Side-chain swaps in a nanobody against an Rrf2-like transcription regulator

An isoleucine on a helix near the amino terminus marks this site on the Rrf2-like transcription regulator, and all three binding loops (CDRs) of the starting nanobody converge on it. Every structure described here, like every gain, loss or tie in binding, is a computational estimate rather than a measurement.

The target sequence, possibly one domain of the protein, is: MVRTLKDAIILSEIKETPKTSEQIAESMRISKPHVTKSLSAMKKSGLVRGRGTYIITSKGRTHFDNTLRKIDGRP

The starting nanobody is: QVQLAESGGGLVQPGGSLRLSCSASGGSGPILLMGWYRQAPGKQRELVASITGRRGSNTNYADSVKGRFTISRDNVEKRVYLEMNNLKPEDTAVYYCNAFAGGRLYWGQGTQVTVSS

This is the structural model for those sequences.
């Protein structure tokens, strides 16, 4: 859940516009190494494509939608 | 660590408008995501809208509310708003604010929105 939600936030950064890992890290105010590690893992899973500039795939869009829809937790 | 407080719920006629507000207090570091979820009696909690990115540049909406609801975030990124227009009876639910910060997801206690003639 927690790792999955961070990945969804990274995907939201590139959902409409391709971005570099630096642009994502700056927007999220987290370290670039954390973003790069997450992007590398998501690229291996087919959720994103690209080098330097990352682009969301259709699989990535589905993963994003499912993650937000299935957020667990109780008020 | 982070506490969330919702306000702005109430009873409204169909076609009416409400503005929900949620403020975050406590904690340190950036709040990476804030959003609104709702739960009607007997139904699962569903996403309404979420906002991420610096200056709230990345928004996401459930299909059922697109064009009617607007999520926004204040300049210090610790308060989120949900402007709800053209409200319908099916929008009746408890609305929960959430926030992802410091590796954890936090939830508010909810505010009731009732749309009825």
């Amino acid at each position: 859940m927690v790792r999955t939600l961070k990945d969804a936030i990274i995907l939201s950064e590139i959902k409409e516009t391709p971005k570099t890992s630096e642009q994502i890290a700056e927007s999220m105010r987290i370290s670039k190494p954390h973003v790069t590690k997450s992007l590398s893992a998501m690229k291996k899973s087919g959720l994103v494509r690209g080098r330097g500039t990352y682009i969301i795939t259709s699989k990535g869009r589905t993963h994003f939608d499912n993650t937000l829809r299935k957020i667990d937790g109780r008020p | 660590q982070v506490q969330l407080a919702e306000s702005g719920g109430g009873l409204v006629q169909p076609g009416g408008s409400l503005r929900l507000s949620c403020s975050a207090s406590g904690g340190s570091g950036p709040i990476l995501l804030m959003g609104w979820y709702r739960q009607a009696p007997g139904k699962q909690r569903e996403l309404v809208a979420s906002i991420t990115g610096r200056r709230g540049s990345n928004t996401n909406y459930a299909d059922s509310v697109k064009g009617r609801f607007t999520i926004s975030r204040d300049n210090v990124e610790k308060r989120v708003y949900l402007e709800m227009n053209n409200l319908k009876p099916e929008d009746t639910a408890v609305y929960y604010c959430n926030a992802f910060a410091g590796g954890r997801l936090y939830w508010g206690q909810g505010t009731q929105v009732t749309v009825s003639s």

Numbering runs sequentially along each chain, without an antibody scheme. The isoleucine is target Ile9, covered by binder Leu32, Leu33, Thr52 and Phe100, while the nanobody framework lies against target Phe64, Leu68 and Ile71. Each design is built on the current lead, the best so far, and compared with it.

With Asn58→Asp in CDR2, the first design plausibly binds worse, according to the model. Binder Asn58 hydrogen-bonds to target Glu13 and rests against it, whereas the variant has no reliable pose. Aspartate cannot donate that bond and brings a negative charge toward the glutamate, a likely cause.

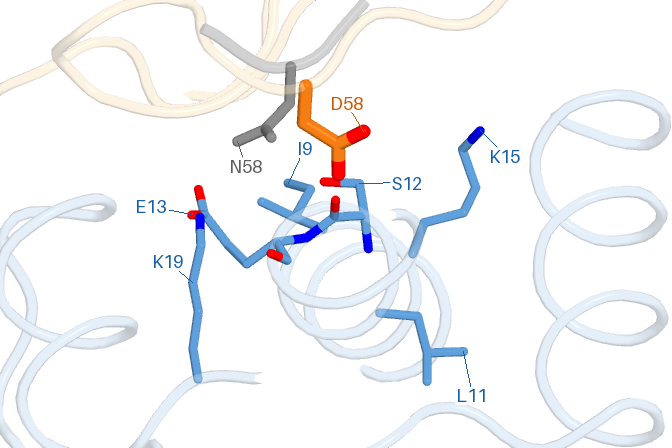
Asn58→Asp laid onto the earlier pose near target Ser12, Glu13 and Lys15, with the old side chain gray, the new one orange and target residues blue. Dashes in these pictures mark polar contacts in a single prediction; a bond that most other predictions lack is treated as absent in the text.

The binder bearing Pro30→Asp, Gly53→Glu, Asn58→Asp and Leu105→Pro is predicted to engage the target less tightly than the current lead. Binder Pro30 originally lies against target Arg29, Gly53 grazes Glu13 and Ser27, and Leu105 meets Ile71. Added acids near target Glu13 may be unwelcome, but the pose is uncertain and no swap can be singled out.

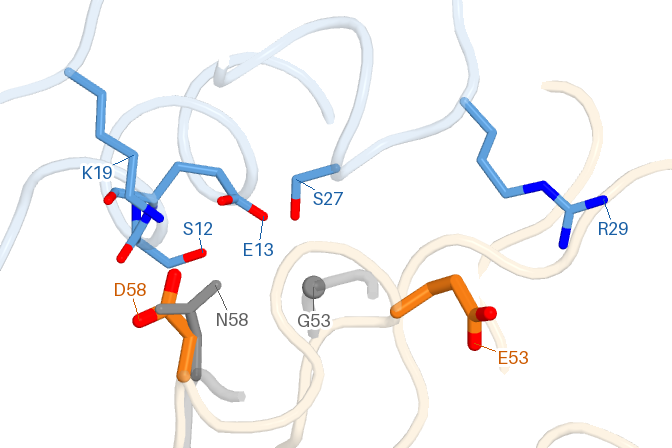
Asn58→Asp and Gly53→Glu laid onto the earlier pose near target Ser12, Glu13 and Ser27.

For the Leu32→Tyr variant, the computed strength of binding shrinks. This CDR1 leucine nestles among target Ile9, Met28 and Ile30. The larger ring may not fit there in this background, although no dependable pose emerges to show it.

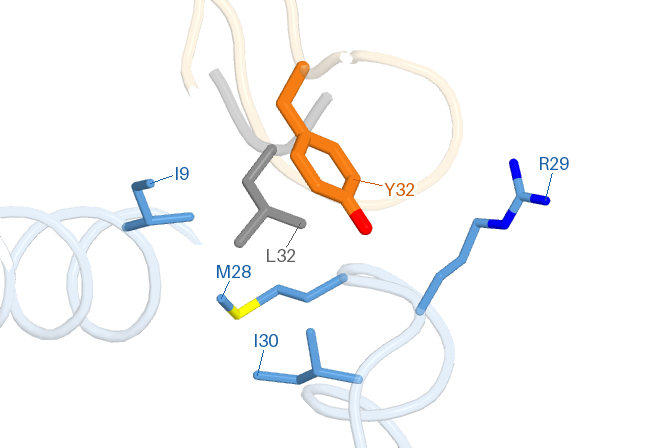
Leu32→Tyr laid onto the earlier pose beside target Ile9, Met28 and Ile30.

Introduced together, Leu33→Ile, Ser50→Asn, Gly53→Pro and Gly103→Lys compromise the predicted affinity. Of the original residues, only Leu33 makes firm contact, with target Ile9; Ser50 and Gly53 just brush the surface, and Gly103 has no lasting partner. Proline could constrain CDR2, but the variant cannot be placed reliably and the cause remains open.

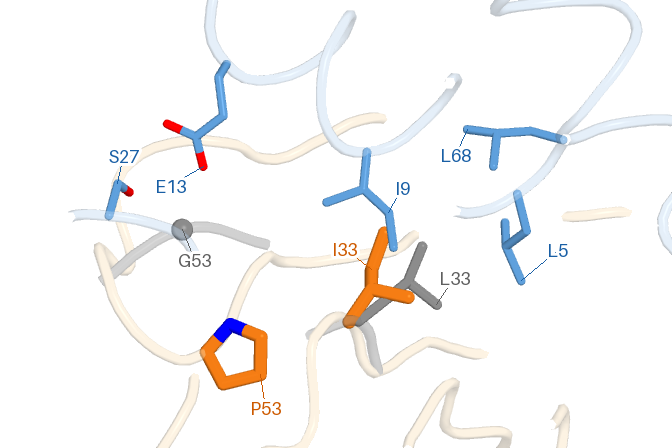
Leu33→Ile and Gly53→Pro laid onto the earlier pose near target Ile9, Glu13 and Ser27.

Modelled affinity after Leu32→Tyr, Ser50→Ala, Gly53→Tyr and Phe100→Tyr is reduced. Binder Phe100, in CDR3, covers target Leu5 and Ile9, a nonpolar patch that may not suit a hydroxyl. However, the pose is unresolved and Tyr32 has already fared poorly alone, so little can be concluded about position 100.

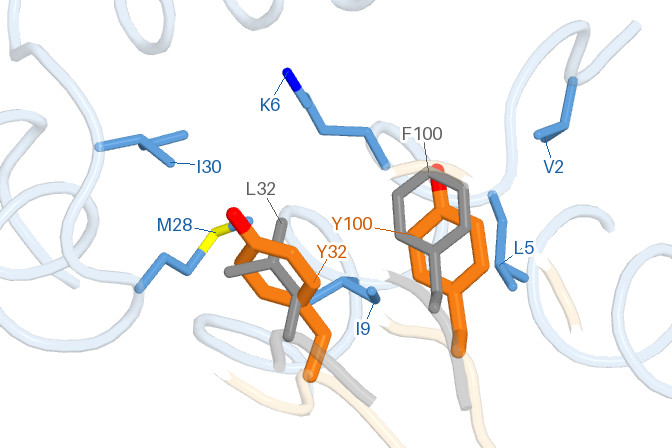
Leu32→Tyr and Phe100→Tyr near target Leu5, Ile9 and Met28.

With Leu32→Trp, Leu33→Phe, Gly103→Ile and Leu105→Val in place, the nanobody is expected to bind worse. Both CDR1 leucines sit against target Ile9, and replacing them with aromatic rings may crowd it. Without a trustworthy pose, that effect cannot be separated from the CDR3 swaps.

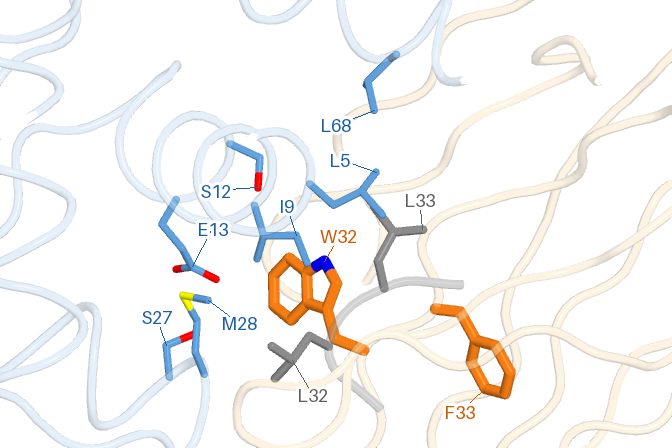
Leu32→Trp and Leu33→Phe near target Ile9, Met28 and Leu68.

The binder bearing only Leu105→Phe engages the target less tightly in the prediction. Binder Leu105 rests on target Ile71, and the variant has no well-defined pose. Since both side chains are hydrophobic, the ring's size or shape is the likelier problem.

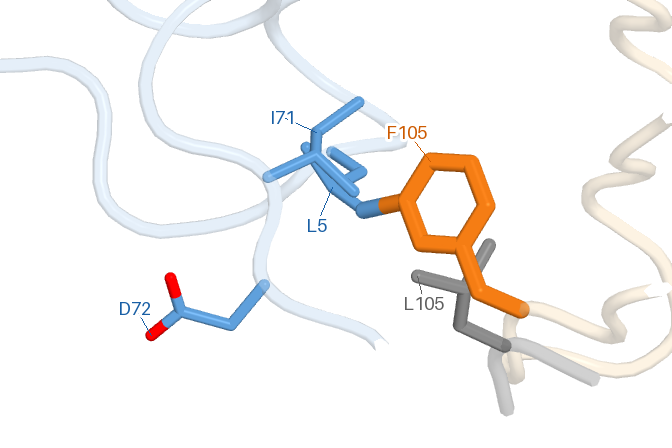
Leu105→Phe near target Leu5, Ile71 and Asp72.

For the Gly103→Asp variant, the predicted strength of binding grows. Where glycine offers no lasting contact, the CDR3 aspartate forms a salt bridge with target Lys6, and framework Arg45 gains packing against target Gly73. Pairing a charge at the edge of the hydrophobic patch probably accounts for the gain. This design becomes the current lead.

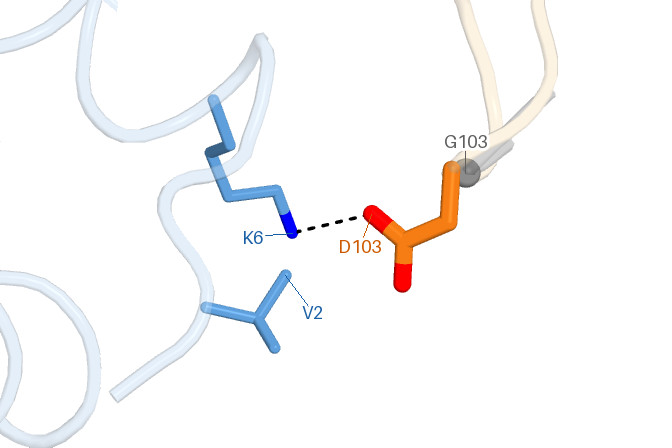
Gly103→Asp beside target Val2 and Lys6.

Introduced into this lead, Leu32→Tyr and Asn58→Asp severely compromise the computed affinity. The swaps remove the leucine lying on target Ile9 and Met28 and the asparagine bonded to target Glu13, and no reliable pose remains. Binder Asp103 evidently does not offset the pair.

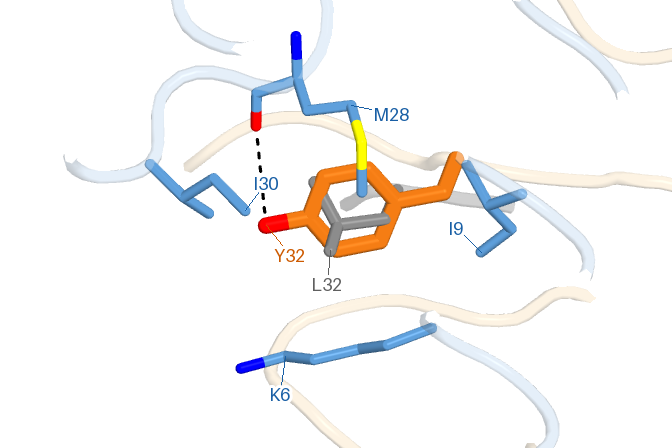
Leu32→Tyr near target Lys6, Ile9, Met28 and Ile30.

Predicted affinity after Asn58→Asp alone is also reduced relative to the current lead, though less sharply. Here the contacts can be read: binder Asp58 still touches target Ser12, but the hydrogen bond to target Glu13 gives way to a close approach of like charges. Binder Arg45 also loses its packing on target Gly73. Repulsion from the glutamate is the natural inference.

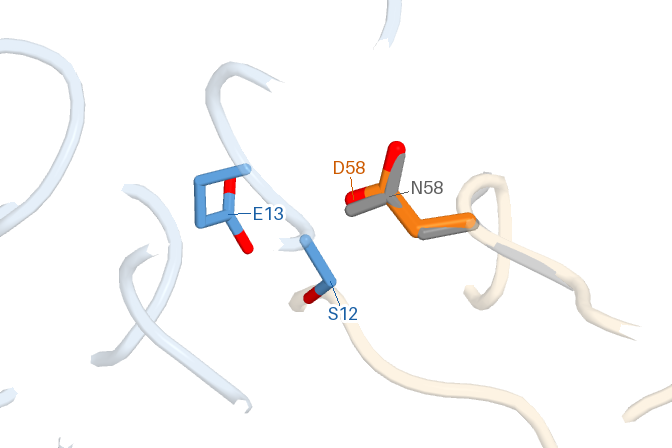
Asn58→Asp beside target Ser12 and Glu13.

With Thr52→Ile and Asn58→Asp together, the binder plausibly binds better, by the model's estimate. Binder Thr52 touches target Ile9 and hydrogen-bonds to Ser12; the isoleucine gives up that bond but packs against both and reaches target Phe64 and Leu68. Binder Asp58 now hydrogen-bonds to target Ser12 and forms a salt bridge with Lys15. Elsewhere, binder Leu47 gains target Arg69 and binder Arg54 gains Ser27, while binder Leu32 loses target Ile30.

Only Ile52 distinguishes this design from the previous one, so it makes the difference in this background. Its hydrophobic packing may seat CDR2 so that the aspartate finds the lysine instead of the glutamate. Both swaps are carried into the new lead.

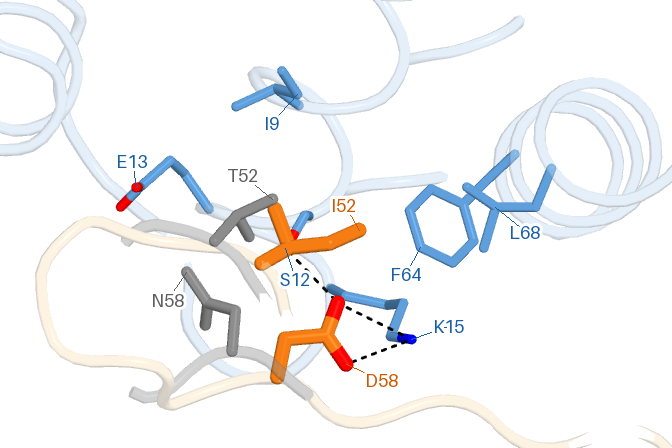
Thr52→Ile and Asn58→Asp among target Ser12, Glu13, Lys15, Phe64 and Leu68.

The binder bearing Leu32→Tyr and Leu33→Met is predicted to engage the target about as tightly as the current lead. Tyr32 keeps the leucine's contacts with target Ile9 and Met28, reaches Lys6 and hydrogen-bonds to the Met28 backbone. Met33, however, only skims the target, where leucine pressed on Ile9, and binder Pro30 loses target Arg29. Gains and losses appear to cancel, and the lead stays. That tyrosine is now tolerated may reflect Met33 or the altered CDR2.

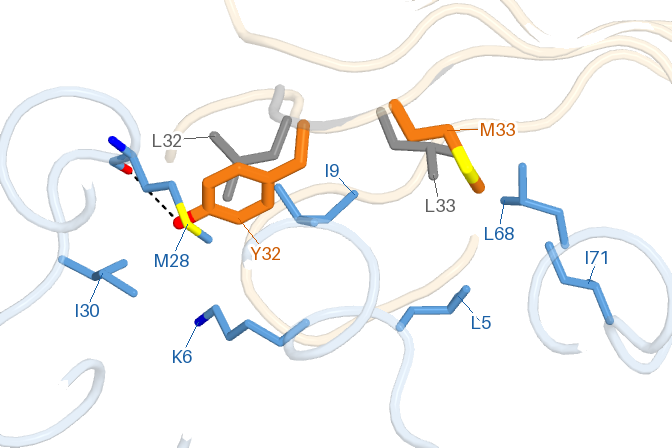
Leu32→Tyr and Leu33→Met near target Lys6, Ile9, Met28 and Ile71.

For the variant combining Leu32→Tyr, Leu33→Met, Ser57→Arg and Ala101→Ile, the modelled strength of binding grows. Tyr32 makes the same contacts as in the preceding design, and Met33 now settles on target Ile71. Binder Arg54 gains target Met28 and binder Phe100 gains Lys6, while binder Ile52 leaves target Ile9 and Ser12. Arg57 and Ile101 are all that separate this design from the tie, yet neither holds a steady target contact, so the contacts do not explain their effect. All four swaps pass into the current lead.

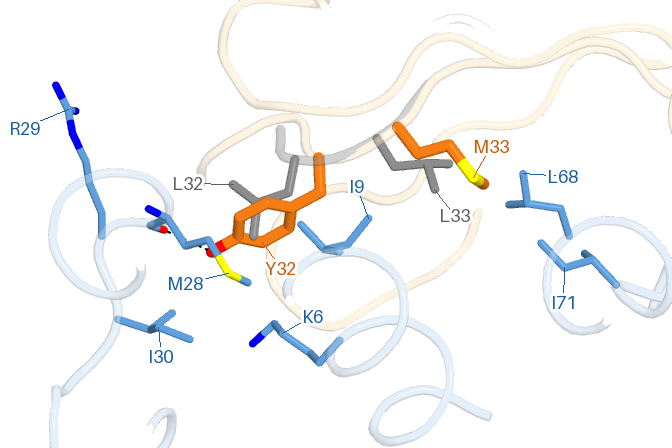
Leu32→Tyr and Leu33→Met near target Lys6, Ile9, Met28, Arg29 and Ile71.

Introduced together, the reversions Tyr32→Leu and Asp103→Gly greatly compromise the predicted affinity. They remove the backbone bond to target Met28 and the salt bridge to target Lys6, and the pose becomes uncertain. Both binder residues contact that lysine, suggesting it is an important anchor, but their shares of the loss cannot be separated.

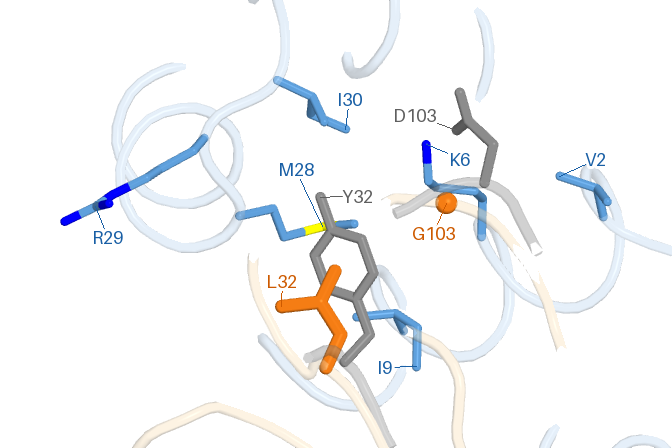
Tyr32→Leu and Asp103→Gly laid onto the earlier pose near target Lys6, Ile9 and Met28.

Computed affinity after Arg54→Trp is essentially unchanged. The CDR2 arginine hydrogen-bonds to the backbone of target Ser27 and lies against Met28 and Arg29, close to the latter's positive charge. Tryptophan holds no steady contact, while binder Leu105 gains target Ile71. Relief of repulsion may balance the lost interactions, and the lead keeps Arg54.

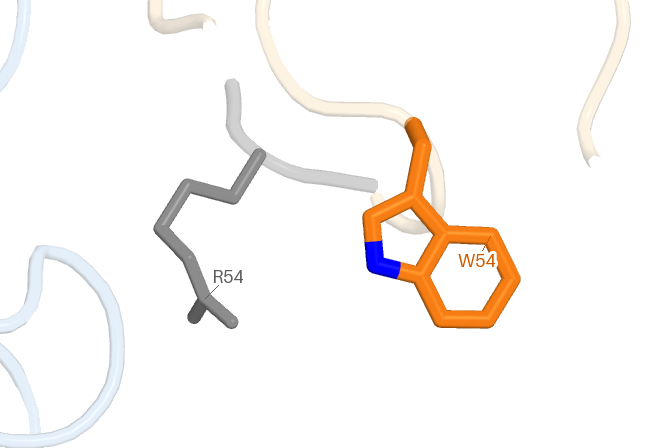
Arg54→Trp with the old binder laid onto the new pose, where no target residue is close enough to be drawn.

With Tyr32→Pro and Asp58→Arg in place, the nanobody is expected to bind far worse. It adopts a different pose, with binder Pro32 on target Leu68 and binder Arg58 only grazing the target's amino terminus. Proline cannot supply the tyrosine's hydrogen bond, and arginine would face the like charge of target Lys15; either could dislodge the binder.

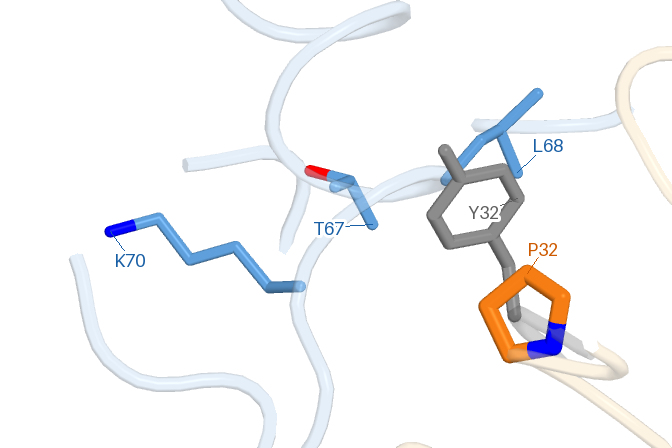
Tyr32→Pro with the old binder laid onto the new pose, near target Thr67, Leu68 and Lys70.

The best design overall is therefore the thirteenth, carrying Leu32→Tyr, Leu33→Met, Thr52→Ile, Ser57→Arg, Asn58→Asp, Ala101→Ile and Gly103→Asp. It is predicted to bind far better than the start, with a confidently modelled interface.

Its sequence is: QVQLAESGGGLVQPGGSLRLSCSASGGSGPIYMMGWYRQAPGKQRELVASIIGRRGRDTNYADSVKGRFTISRDNVEKRVYLEMNNLKPEDTAVYYCNAFIGDRLYWGQGTQVTVSS

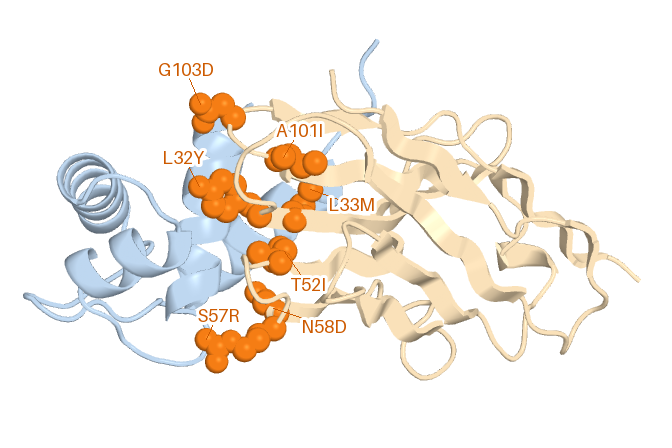
The whole final complex, with the target pale blue, the binder pale orange and side chains that differ from the start shown as orange spheres.

The predictions favor a binder that covers this target's hydrophobic helical surfaces and pairs acids with the lysines beside them. Binder Phe100 and Leu105 cover target Leu5, with Phe100 also on Ile9. Binder Ile52 and framework Asn60 meet target Phe64 and Leu68, while binder Met33, Tyr37 and Trp107 lie on target Ile71. Aspartate at binder position 103 suits target Lys6, the clearest gain from a single swap. Aspartate at 58 suits target Lys15, but is favored only with Ile52 present. Tyrosine at 32 spans target Lys6, Ile9 and Met28, but is accommodated only alongside Met33 and the revised CDR2. Position 54 appears tolerant, and Arg57 and Ile101 are favored as a pair for reasons that remain unclear.

The predictions disfavor an unpaired acid beside target Glu13, phenylalanine at binder position 105 in the starting background, and replacing Tyr32 together with either aspartate. Above all, they favor judging each side chain with its neighbours, since a swap that lowers predicted binding alone can belong to the best combination.